# Antibody Fv designs against an alpha-L-rhamnosidase C-terminal domain-containing protein

The target is an alpha-L-rhamnosidase C-terminal domain-containing protein from Acidobacteriota.

Target sequence: MLRLVAGIRPAAPQFSEIVIEPHLGHLQNVTATMPHPKGRIDVSYTAQSGGGTSAKIAVPEGVPARLIWKGRTYSLRSGAQTLQLP

Starting Fv, numbered sequentially along each chain: VH: QVHLVQSGAEVKEPGSSVTVSCKASGGSFNDYELSWVRQAPGQGLEWMGGIVPVFDRPTSAQRFQGRVTFTADESTTTVYMDLSSLRSDDTAVYYCAREDLPTTTPDDQGGIPRDFSWGQGTLVTVSS VL: EIVMTQSPATLSLSSGERATLSCRASRSVRKKLAWYQQKPGQAPRLLIYDGSNRATGFSARFAGSGSGTEFTLTISSLQSEDSAIYYCQQTYSWESETFGQGTKVEIK

Backbone model:
């Protein structure tokens, strides 16, 4: 269930690309970890009091990764990073 | 800018353990990565590992695995390095270094300035 | 782990000369390379990040260039205060952010 809510999935064979498409609903805080051959994937989502969502994501080097949020695509950096999602 | 203050110098016996603390103050308290780097007398910089506290995710260089532990106490804004089974070649100045996590935006412009700080260093001497 | 190799080990030049320091990575680190300046008895100072971005407090005499596996730090007109050891560090592999061995720059 956390994997479906956190939305971490392969976007190409052998997990050679990563897509993160969260379905948080009304959850205030969601944290999930997923193994990957190139390194652990971490996500943390926190609902903001003023609206929107703060996201913190770690993805391995050498693997293209993107986040999809309300129809918008974010190209993710390698390593740990932060995002402000409307 | 975040200021990092490390605990004081220590003299240790071989086979013992040491804990070096790194306390952050001032500046913005964004999410961060904190790394530990040591420098033996007359030698270069050696990356030991670090921690990303938001994920409770420590990482250590292979040569220190099994001997080093990194922990974070967010309530006191302090990160700790514990090094066990000390040997005389562990004599070094131990530095902490902190870098804010980068912010990713839809246009992914790159090159976003980030706060970066070094602690003053902590001399650990292991008697021979 | 990514091995970082710096050359030369020591660079001895006259004041005003152009210093060129090399850093090679064992595999591509893209632009994720930092340079540090360290003077005796001091903590290192961040000089260049992401290959070519100069840190606050360093003059335009310092320039970083390169990508992939080959990186260069250039000091265009060497001054006495530039005498220091310079380290490169790859920040590409965030779980193993290794340093080069250093290049000592000294004024004849």
């Amino acid at each position: 269930m956390l994997r479906l809510v956190a939305g971490i999935r392969p976007a190409a064979p052998q997990f050679s690309e990563i897509v993160i498409e969260p379905h948080l609903g009304h959850l205030q805080n969601v944290t999930a970890t997923m193994p990957h051959p190139k390194g652990r994937i971490d996500v943390s989502y926190t609902a903001q009091s003023g609206g929107g969502t703060s996201a913190k994501i770690a993805v391995p080097e050498g693997v293209p990764a993107r986040l999809i949020w309300k129809g918008r695509t974010y190209s993710l950096r390698s390593g740990a990073q932060t995002l402000q999602l409307p | 800018q975040v200021h990092l203050v490390q605990s004081g110098a220590e003299v240790k016996e071989p086979g013992s353990s040491v804990t070096v603390s790194c306390k952050a103050s001032g500046g913005s308290f964004n999410d961060y990565e904190l790394s530990w780097v040591r420098q033996a007398p007359g030698q270069g910089l050696e990356w030991m590992g670090g921690i990303v506290p938001v994920f409770d995710r420590p990482t250590s260089a292979q040569r220190f695995q099994g001997r080093v532990t990194f922990t974070a106490d967010e309530s006191t804004t302090t990160v700790y390095m514990d090094l066990s089974s000390l040997r005389s070649d562990d004599t070094a100045v131990y530095y902490c270094a902190r870098e804010d996590l980068p912010t990713t935006t839809p246009d992914d412009q790159g090159g976003i300035p980030r706060d970066f700080s070094w602690g003053q260093g902590t001399l650990v001497t292991v008697s021979s | 782990e990514i091995v970082m190799t710096q050359s030369p080990a020591t660079l001895s030049l006259s004041s005003g000369e152009r210093a060129t320091l090399s850093c090679r990575a064992s595999r591509s680190v893209r632009k994720k390379l930092a340079w540090y300046q360290q003077k005796p008895g001091q903590a290192p100072r961040l000089l260049i990040y992401d290959g070519s971005n100069r840190a606050t407090g360093f003059s335009a005499r310092f320039a970083g260039s390169g990508s992939g596996t080959e990186f260069t730090l250039t000091i265009s007109s060497l001054q006495s205060e530039d005498s220091a050891i310079y380290y490169c560090q790859q920040t590409y592999s965030w779980e193993s952010e290794t340093f080069g061995q250093g290049t000592k720059v000294e004024i004849k």

All structures and binding outcomes here are computed, and none is measured.

## Design 1

The swaps are heavy Val54Gln, Thr105Ile and Asp108Glu. Val54 packs against target Lys56, Thr105 grazes target Tyr74, and Asp108 grazes target Ser75 and Arg77.

The main point about this trio is that it greatly weakens the predicted interaction, so the starting Fv stays the reference. Ile105 reaches target Gln84, but Gln54 and Glu108 hold no steady contact. Lost packing against the lysine may contribute.

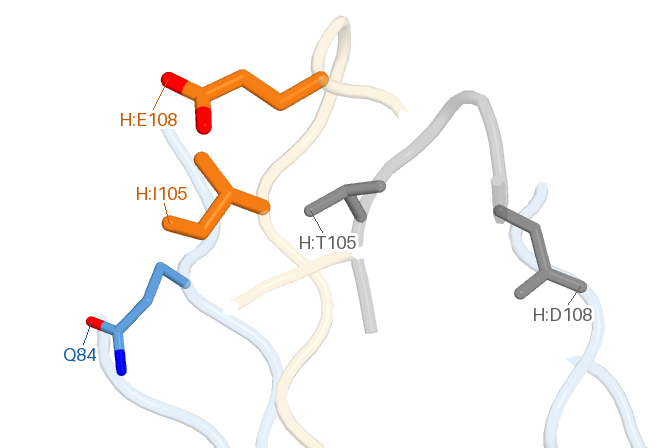
Heavy Thr105Ile and Asp108Glu near target Gln84, with the old binder laid onto the new pose (old side chains gray, new ones orange, target residues blue). The close-ups each come from a single predicted structure, whose polar contacts are dashed; some don't hold up in repeat predictions, and the text doesn't count them.

## Design 2

Heavy Arg57Ile comes with light Ser93Tyr. Arg57 forms a salt bridge with target Asp42 and, despite their like charges, lies against target Arg40 and hydrogen-bonds to its backbone. Ser93 brushes target Glu61.

What this variant does to predicted binding is reduce it sharply, and it is dropped. The model cannot place it reliably, so its contacts are unknown. One plausible cause is that isoleucine cannot supply the arginine's polar bonds.

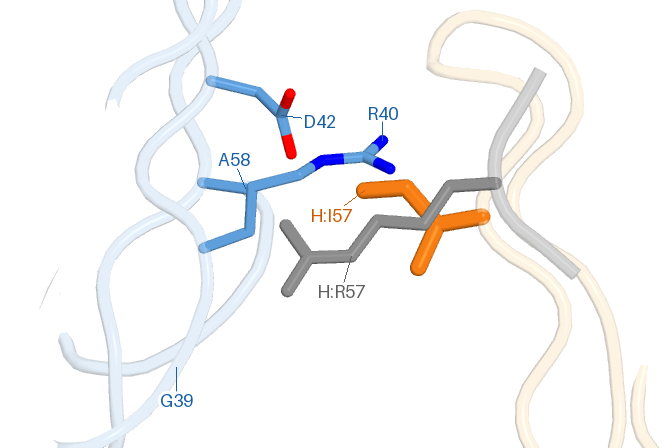
Heavy Arg57Ile beside target Arg40, Asp42 and Ala58.

## Design 3

Heavy Thr104Ile joins light Lys32Glu and Tyr92Arg. Thr104 hydrogen-bonds to target Arg77, Gln81 and the Thr82 backbone, and touches Leu83. Light Lys32 sits near the like-charged target Arg77, and Tyr92 rests on target Glu61.

Predicted binding after these swaps is stronger, and this design becomes the reference. Ile104 keeps the backbone bond and packs against target Arg77, Gln81 and Leu83. Light Glu32 only grazes that arginine, but light Asp50 gains a salt bridge to it. Arg92 skims target Ser78. Nonpolar packing and relief of charge repulsion may both help.

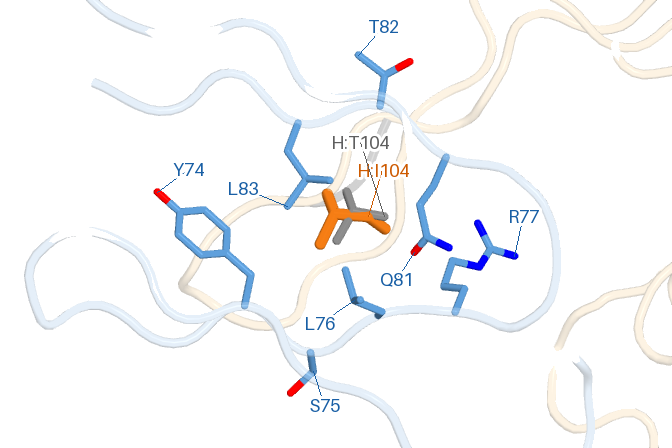
Heavy Thr104Ile among target Tyr74, Arg77, Gln81, Thr82 and Leu83.

## Design 4

The swaps are heavy Phe55Leu, Pro102Leu and Pro106Gly. Phe55 covers two target strands, at Asp42 to Ser44 and Lys56 to Ala58. Pro102 contacts target Arg77, Gln81 and Thr82, and Pro106 rests on target Arg72 and Tyr74.

The variant's modelled grip is far looser than before, and the reference stands. Leu55 loses target Val43, Ser44 and Ile57, Leu102 loses target Gln81, and Gly106 scarcely reaches its partners. Packing thins at each site, and removing the prolines probably also makes CDR-H3 more flexible.

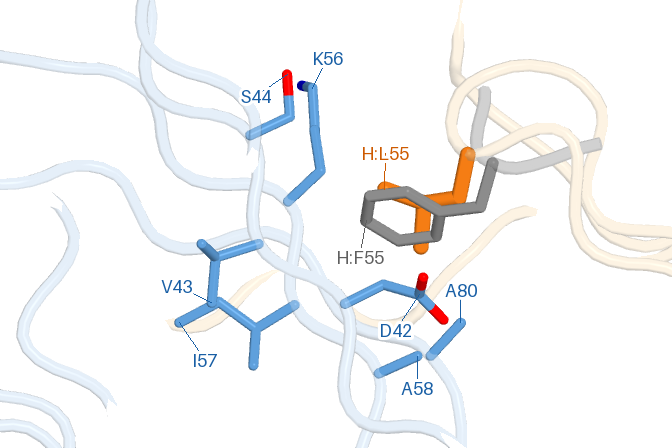
Heavy Phe55Leu over target Asp42 to Ser44 and Lys56 to Ala58.

## Design 5

Heavy Pro53Leu is paired with light Arg92Tyr, a return to the starting residue. Pro53 has no steady target contact, and Arg92 only skims target Ser78.

The thing to note about this pair is that it strengthens the predicted interaction, and both swaps enter the reference. Tyr92 packs against target Glu61 and makes a backbone hydrogen bond to Ser78, while light Glu32 settles against target Arg77. Leu53 stays off the target, so tyrosine is the likelier contributor, though an effect on loop shape is possible.

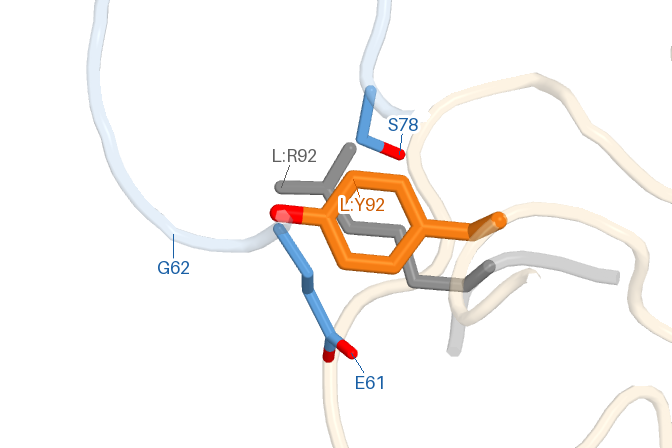
Light Arg92Tyr beside target Glu61, Gly62 and Ser78.

## Design 6

The swaps are heavy Asp31Met, Val54Ile and Ile104Asp. Asp31 forms a salt bridge with target Lys56, which Val54 also touches. Ile104 nestles among target Tyr74, Arg77, Gln81 and Leu83.

Their effect on computed binding is a large reduction, and none is kept. Met31 and Ile54 touch the lysine without pairing with its charge. Asp104 gains a salt bridge to target Arg77 but gives up the isoleucine's packing. Either loss could outweigh that gain.

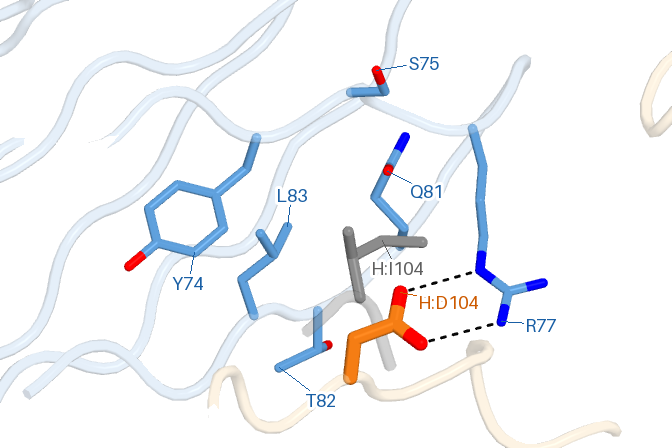
Heavy Ile104Asp among target Tyr74, Arg77, Gln81 and Leu83.

## Design 7

Heavy Leu34Ile and Asp108Pro replace residues that have no lasting target contact in the reference.

Predicted binding after the swaps is about the same, and the reference is unchanged. Neither new residue engages the target, which probably explains the tolerance.

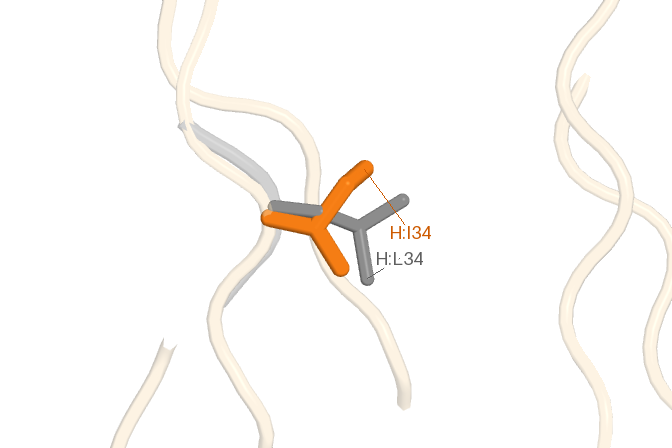
Heavy Leu34Ile, with no target residue close enough to draw.

## Design 8

The swaps are heavy Asp31Tyr, Arg57Ser and Leu101Val. Asp31 and Arg57 pair with target Lys56 and Asp42, respectively, and Leu101 lies on target Ala80 and Gln81.

The expected grip is much looser, and the design is set aside. No trustworthy pose emerges, but removing two salt-bridging side chains is a plausible cause.

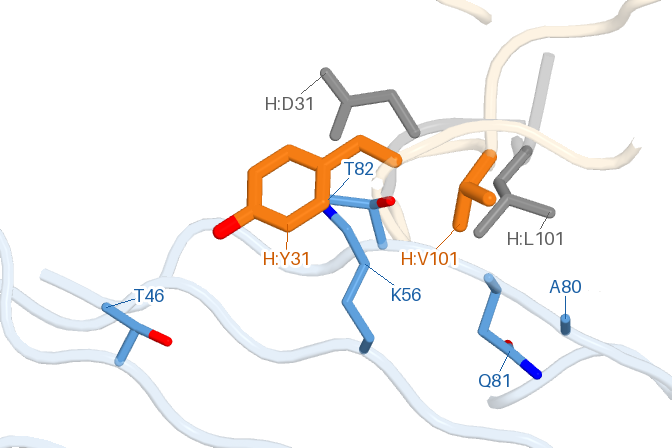
Heavy Leu101Val and Asp31Tyr, laid onto the earlier design's pose, near target Lys56, Ala80 and Gln81.

## Design 9

Heavy Asn30Trp accompanies heavy Ile104Asn. Asn30 brushes target Lys56, while Ile104 fills the patch around target Tyr74, Arg77, Gln81 and Leu83.

The key prediction for this pair is a much weaker interaction, so the reference holds. Trp30 still only brushes the lysine. Asn104 hydrogen-bonds to target Gln81 and the Ser75 backbone but packs only against Leu83. Polar bonds seem a poor substitute for nonpolar bulk here, although the tryptophan may also carry a cost.

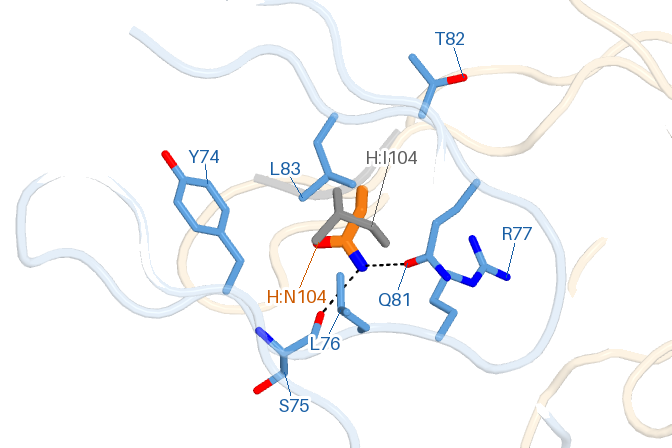
Heavy Ile104Asn among target Ser75, Arg77, Gln81 and Leu83.

## Design 10

Heavy Ile104Met comes with light Glu32Asn. Ile104 occupies the same patch, and Glu32 packs and forms a salt bridge with target Arg77.

What this variant does to predicted binding is essentially nothing, and it is not adopted. Met104 keeps the packing except at target Tyr74, and Asn32 hydrogen-bonds to target Arg77. Each apparently preserves enough of its predecessor's role.

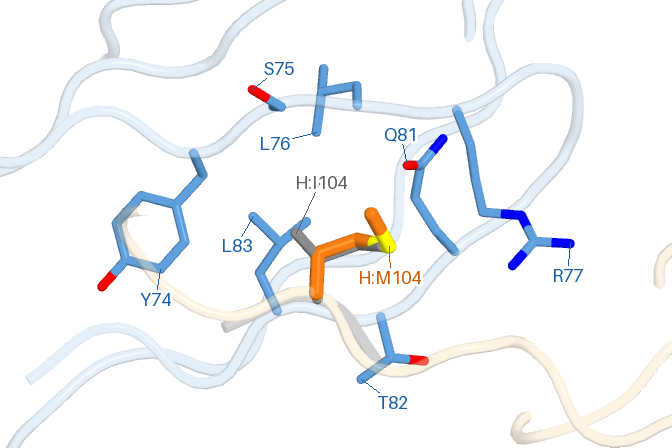
Heavy Ile104Met among target Tyr74, Arg77, Gln81 and Leu83.

## Design 11

The swaps are heavy Leu101Tyr and Pro106Arg with light Ser93Arg. Leu101 touches target Ala80 and Gln81, Pro106 touches target Arg72 and Tyr74, and Ser93 hydrogen-bonds to target Glu61.

Computed binding after these swaps is weaker, and they are discarded. Tyr101 adds contact with target Lys56, and Arg93 forms a salt bridge with target Glu61. However, Arg106 puts positive charge beside target Arg72, and heavy Val52 and Ile104 lose some packing, which may outweigh the gains.

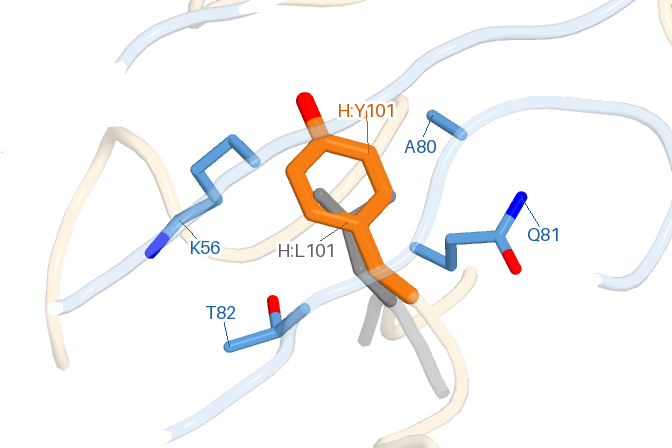
Heavy Leu101Tyr near target Lys56, Ala80, Gln81 and Thr82.

## Design 12

Heavy Phe116Tyr joins light Glu32Asp and Trp94Phe. Phe116 has no steady target contact, Glu32 pairs with target Arg77, and Trp94 lies on target Ala58 and Gly79.

The modelled grip is looser than before, so the reference stays. Tyr116 remains off the target, and Phe94 leaves target Ala58 while gaining Pro60, Glu61 and Ser78. Light Asp32 keeps the salt bridge without the packing. The bridges from light Arg27 to target Glu61 and light Asp50 to target Arg77 disappear, possibly explaining the decline.

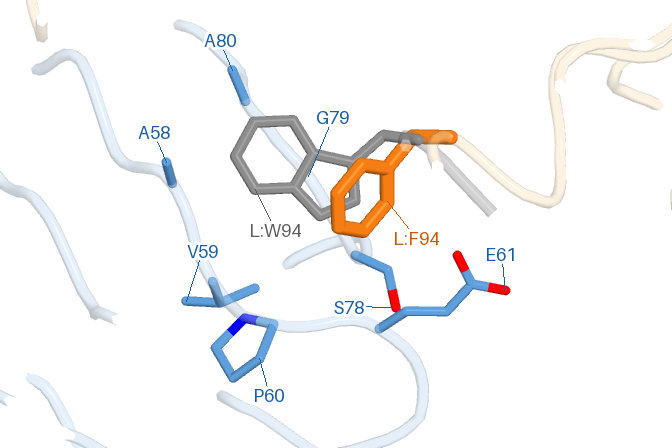
Light Trp94Phe beside target Ala58, Pro60, Glu61 and Gly79.

## Design 13

The swaps are heavy Asp31Tyr with light Glu32Ser and Ser93Pro. The old residues bond to target Lys56, Arg77 and Glu61, respectively.

The point to note is that they greatly weaken the predicted interaction, and none carries forward. Tyr31 merely rests on the lysine, Ser32 loses steady contact, and Pro93 grazes target Ser78. The lost salt bridges and hydrogen bond are the likely cost.

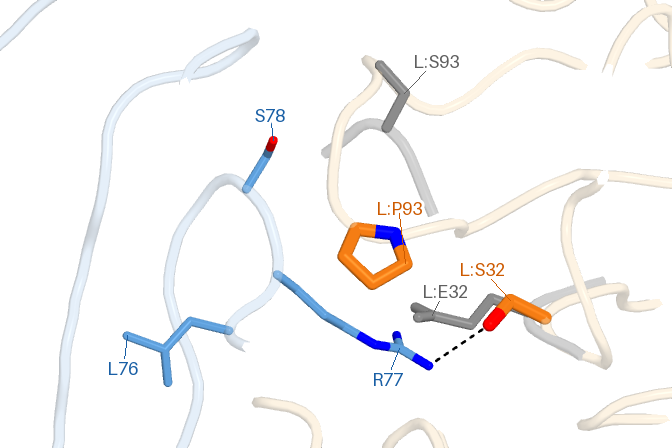
Light Ser93Pro and Glu32Ser near target Leu76, Arg77 and Ser78, with the old binder laid onto the new pose.

## Design 14

Heavy Asp31Asn is paired with light Tyr92Thr. Asp31 forms the salt bridge with target Lys56, and Tyr92 contacts target Glu61 and Ser78.

Relative to the reference, the variant reduces predicted binding steeply and is dropped. Asn31 offers the lysine only a hydrogen bond, Thr92 hardly reaches target Ser78, and light Glu32 loses its hold on target Arg77. Both the missing charge and the missing ring may matter.

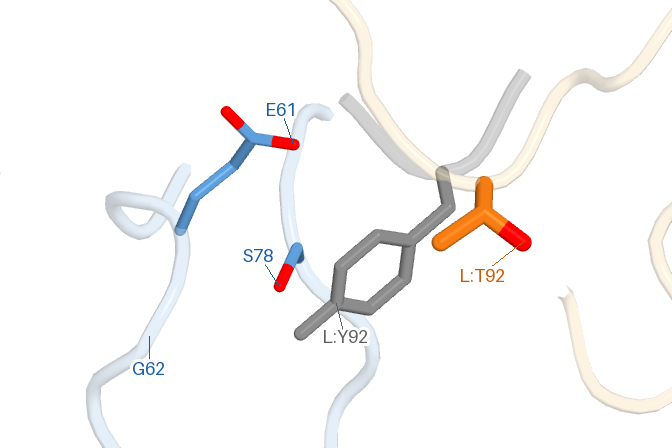
Light Tyr92Thr beside target Glu61, Gly62 and Ser78.

## Design 15

The swaps are heavy Phe55Asn and Ile104Glu. Phe55 covers the strands around target Val43 and Ile57, and Ile104 sits among target Tyr74, Arg77, Gln81 and Leu83.

Expected binding after these swaps is far weaker, and the reference remains. The pose is too uncertain to read contacts from, but making both packing residues polar probably undermines their fit.

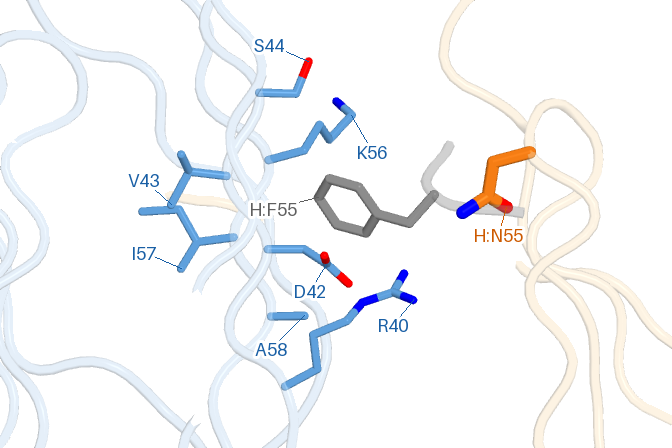
Heavy Phe55Asn, laid onto the earlier design's pose, near target Asp42 to Ser44 and Lys56 to Ala58.

## Design 16

Heavy Thr103Ser comes with light Tyr92Phe. Thr103 grazes target Thr82, while Tyr92 packs against target Glu61 and makes its backbone bond to Ser78.

The variant's predicted grip is looser, and neither swap is kept. Ser103 behaves much like the threonine. Phe92 only brushes target Ser78, and light Glu32 loses its salt bridge. The tyrosine hydroxyl may help position this part of the light chain.

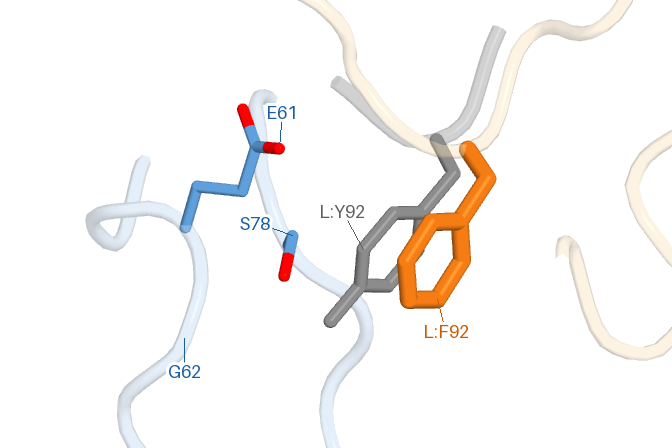
Light Tyr92Phe beside target Glu61, Gly62 and Ser78.

## Design 17

Heavy Phe55Tyr and Thr103Asn join light Tyr92Trp. Phe55 spans the two target strands, Thr103 grazes target Thr82, and Tyr92 contacts target Glu61 and Ser78.

The main result is a much weaker predicted interaction, leaving the reference in place. Tyr55 hydrogen-bonds to target Ser44 and the Lys56 backbone but loses packing against Ser44 and Ile57. Heavy Asn103 bonds to target Thr82. Light Trp92 moves onto target Arg77, while heavy Ile104 loses that arginine and target Tyr74. The added hydrogen bonds apparently do not repay the disturbed packing.

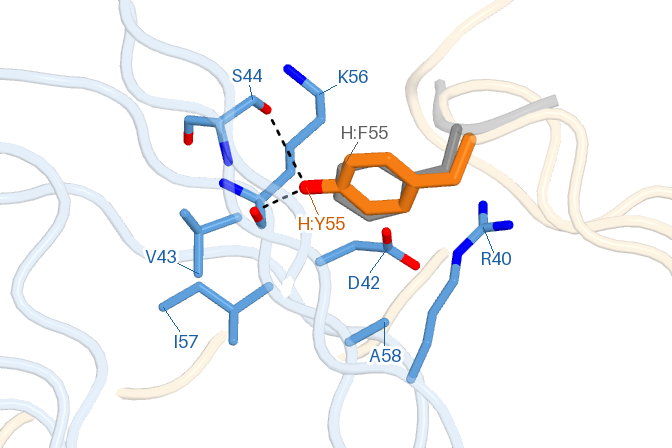
Heavy Phe55Tyr near target Asp42, Ser44, Lys56 and Ile57.

## Design 18

The swaps are heavy Leu101Val and light Glu32Gly. Leu101 lies on target Ala80 and Gln81, and Glu32 pairs with target Arg77.

What the variant does to computed binding is reduce it greatly, so it is not kept. Val101 retains both partners, whereas Gly32 loses the arginine and light Tyr92 slips off target Glu61. Glycine is the likelier cause, though it is not tested alone.

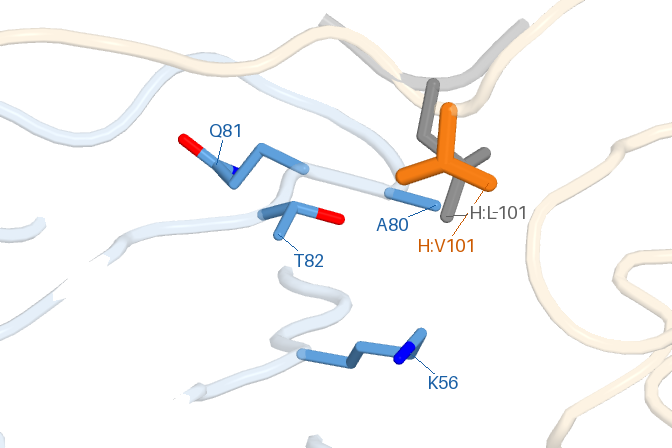
Heavy Leu101Val near target Lys56, Ala80, Gln81 and Thr82.

## Final design and what the predictions favor

Design 5 is the best overall, with a confidently modelled interface and far stronger predicted binding than the start. It carries heavy Pro53Leu, heavy Thr104Ile and light Lys32Glu.

Final sequence: VH: QVHLVQSGAEVKEPGSSVTVSCKASGGSFNDYELSWVRQAPGQGLEWMGGIVLVFDRPTSAQRFQGRVTFTADESTTTVYMDLSSLRSDDTAVYYCAREDLPTITPDDQGGIPRDFSWGQGTLVTVSS VL: EIVMTQSPATLSLSSGERATLSCRASRSVRKELAWYQQKPGQAPRLLIYDGSNRATGFSARFAGSGSGTEFTLTISSLQSEDSAIYYCQQTYSWESETFGQGTKVEIK

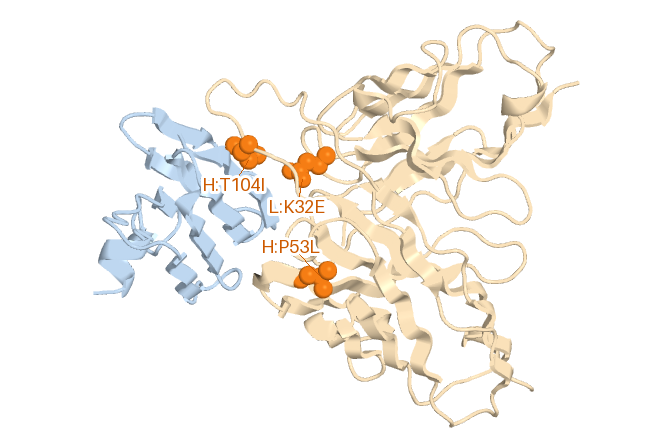
The whole final complex, with the target pale blue, the binder pale orange and side chains that differ from the start as orange spheres.

Because every design combines swaps, preferences at single positions are inferences. The predictions favor two nonpolar anchors: heavy Phe55 across the target strands, and isoleucine or methionine at heavy 104 beside target Leu83. Heavy Pro102 and Ile104 pair with the backbone of target Thr82, while heavy Pro106 covers target Arg72 and Tyr74.

Around these anchors, the predictions favor complementary charge: heavy Asp31 for target Lys56, heavy Arg57 for target Asp42, and light Glu32 and Asp50 for target Arg77. Asparagine appears tolerable at light 32. Light Tyr92, Ser93 and Trp94 suit the surface around target Glu61, Ser78 and Gly79.

They disfavor polar residues at heavy 104, uncharged residues at heavy 31 or 57, serine or glycine at light 32, and added positive charge near target Arg72 or Arg77. Even close aromatic substitutes for heavy Phe55 or light Tyr92 appear only in designs predicted to bind more weakly.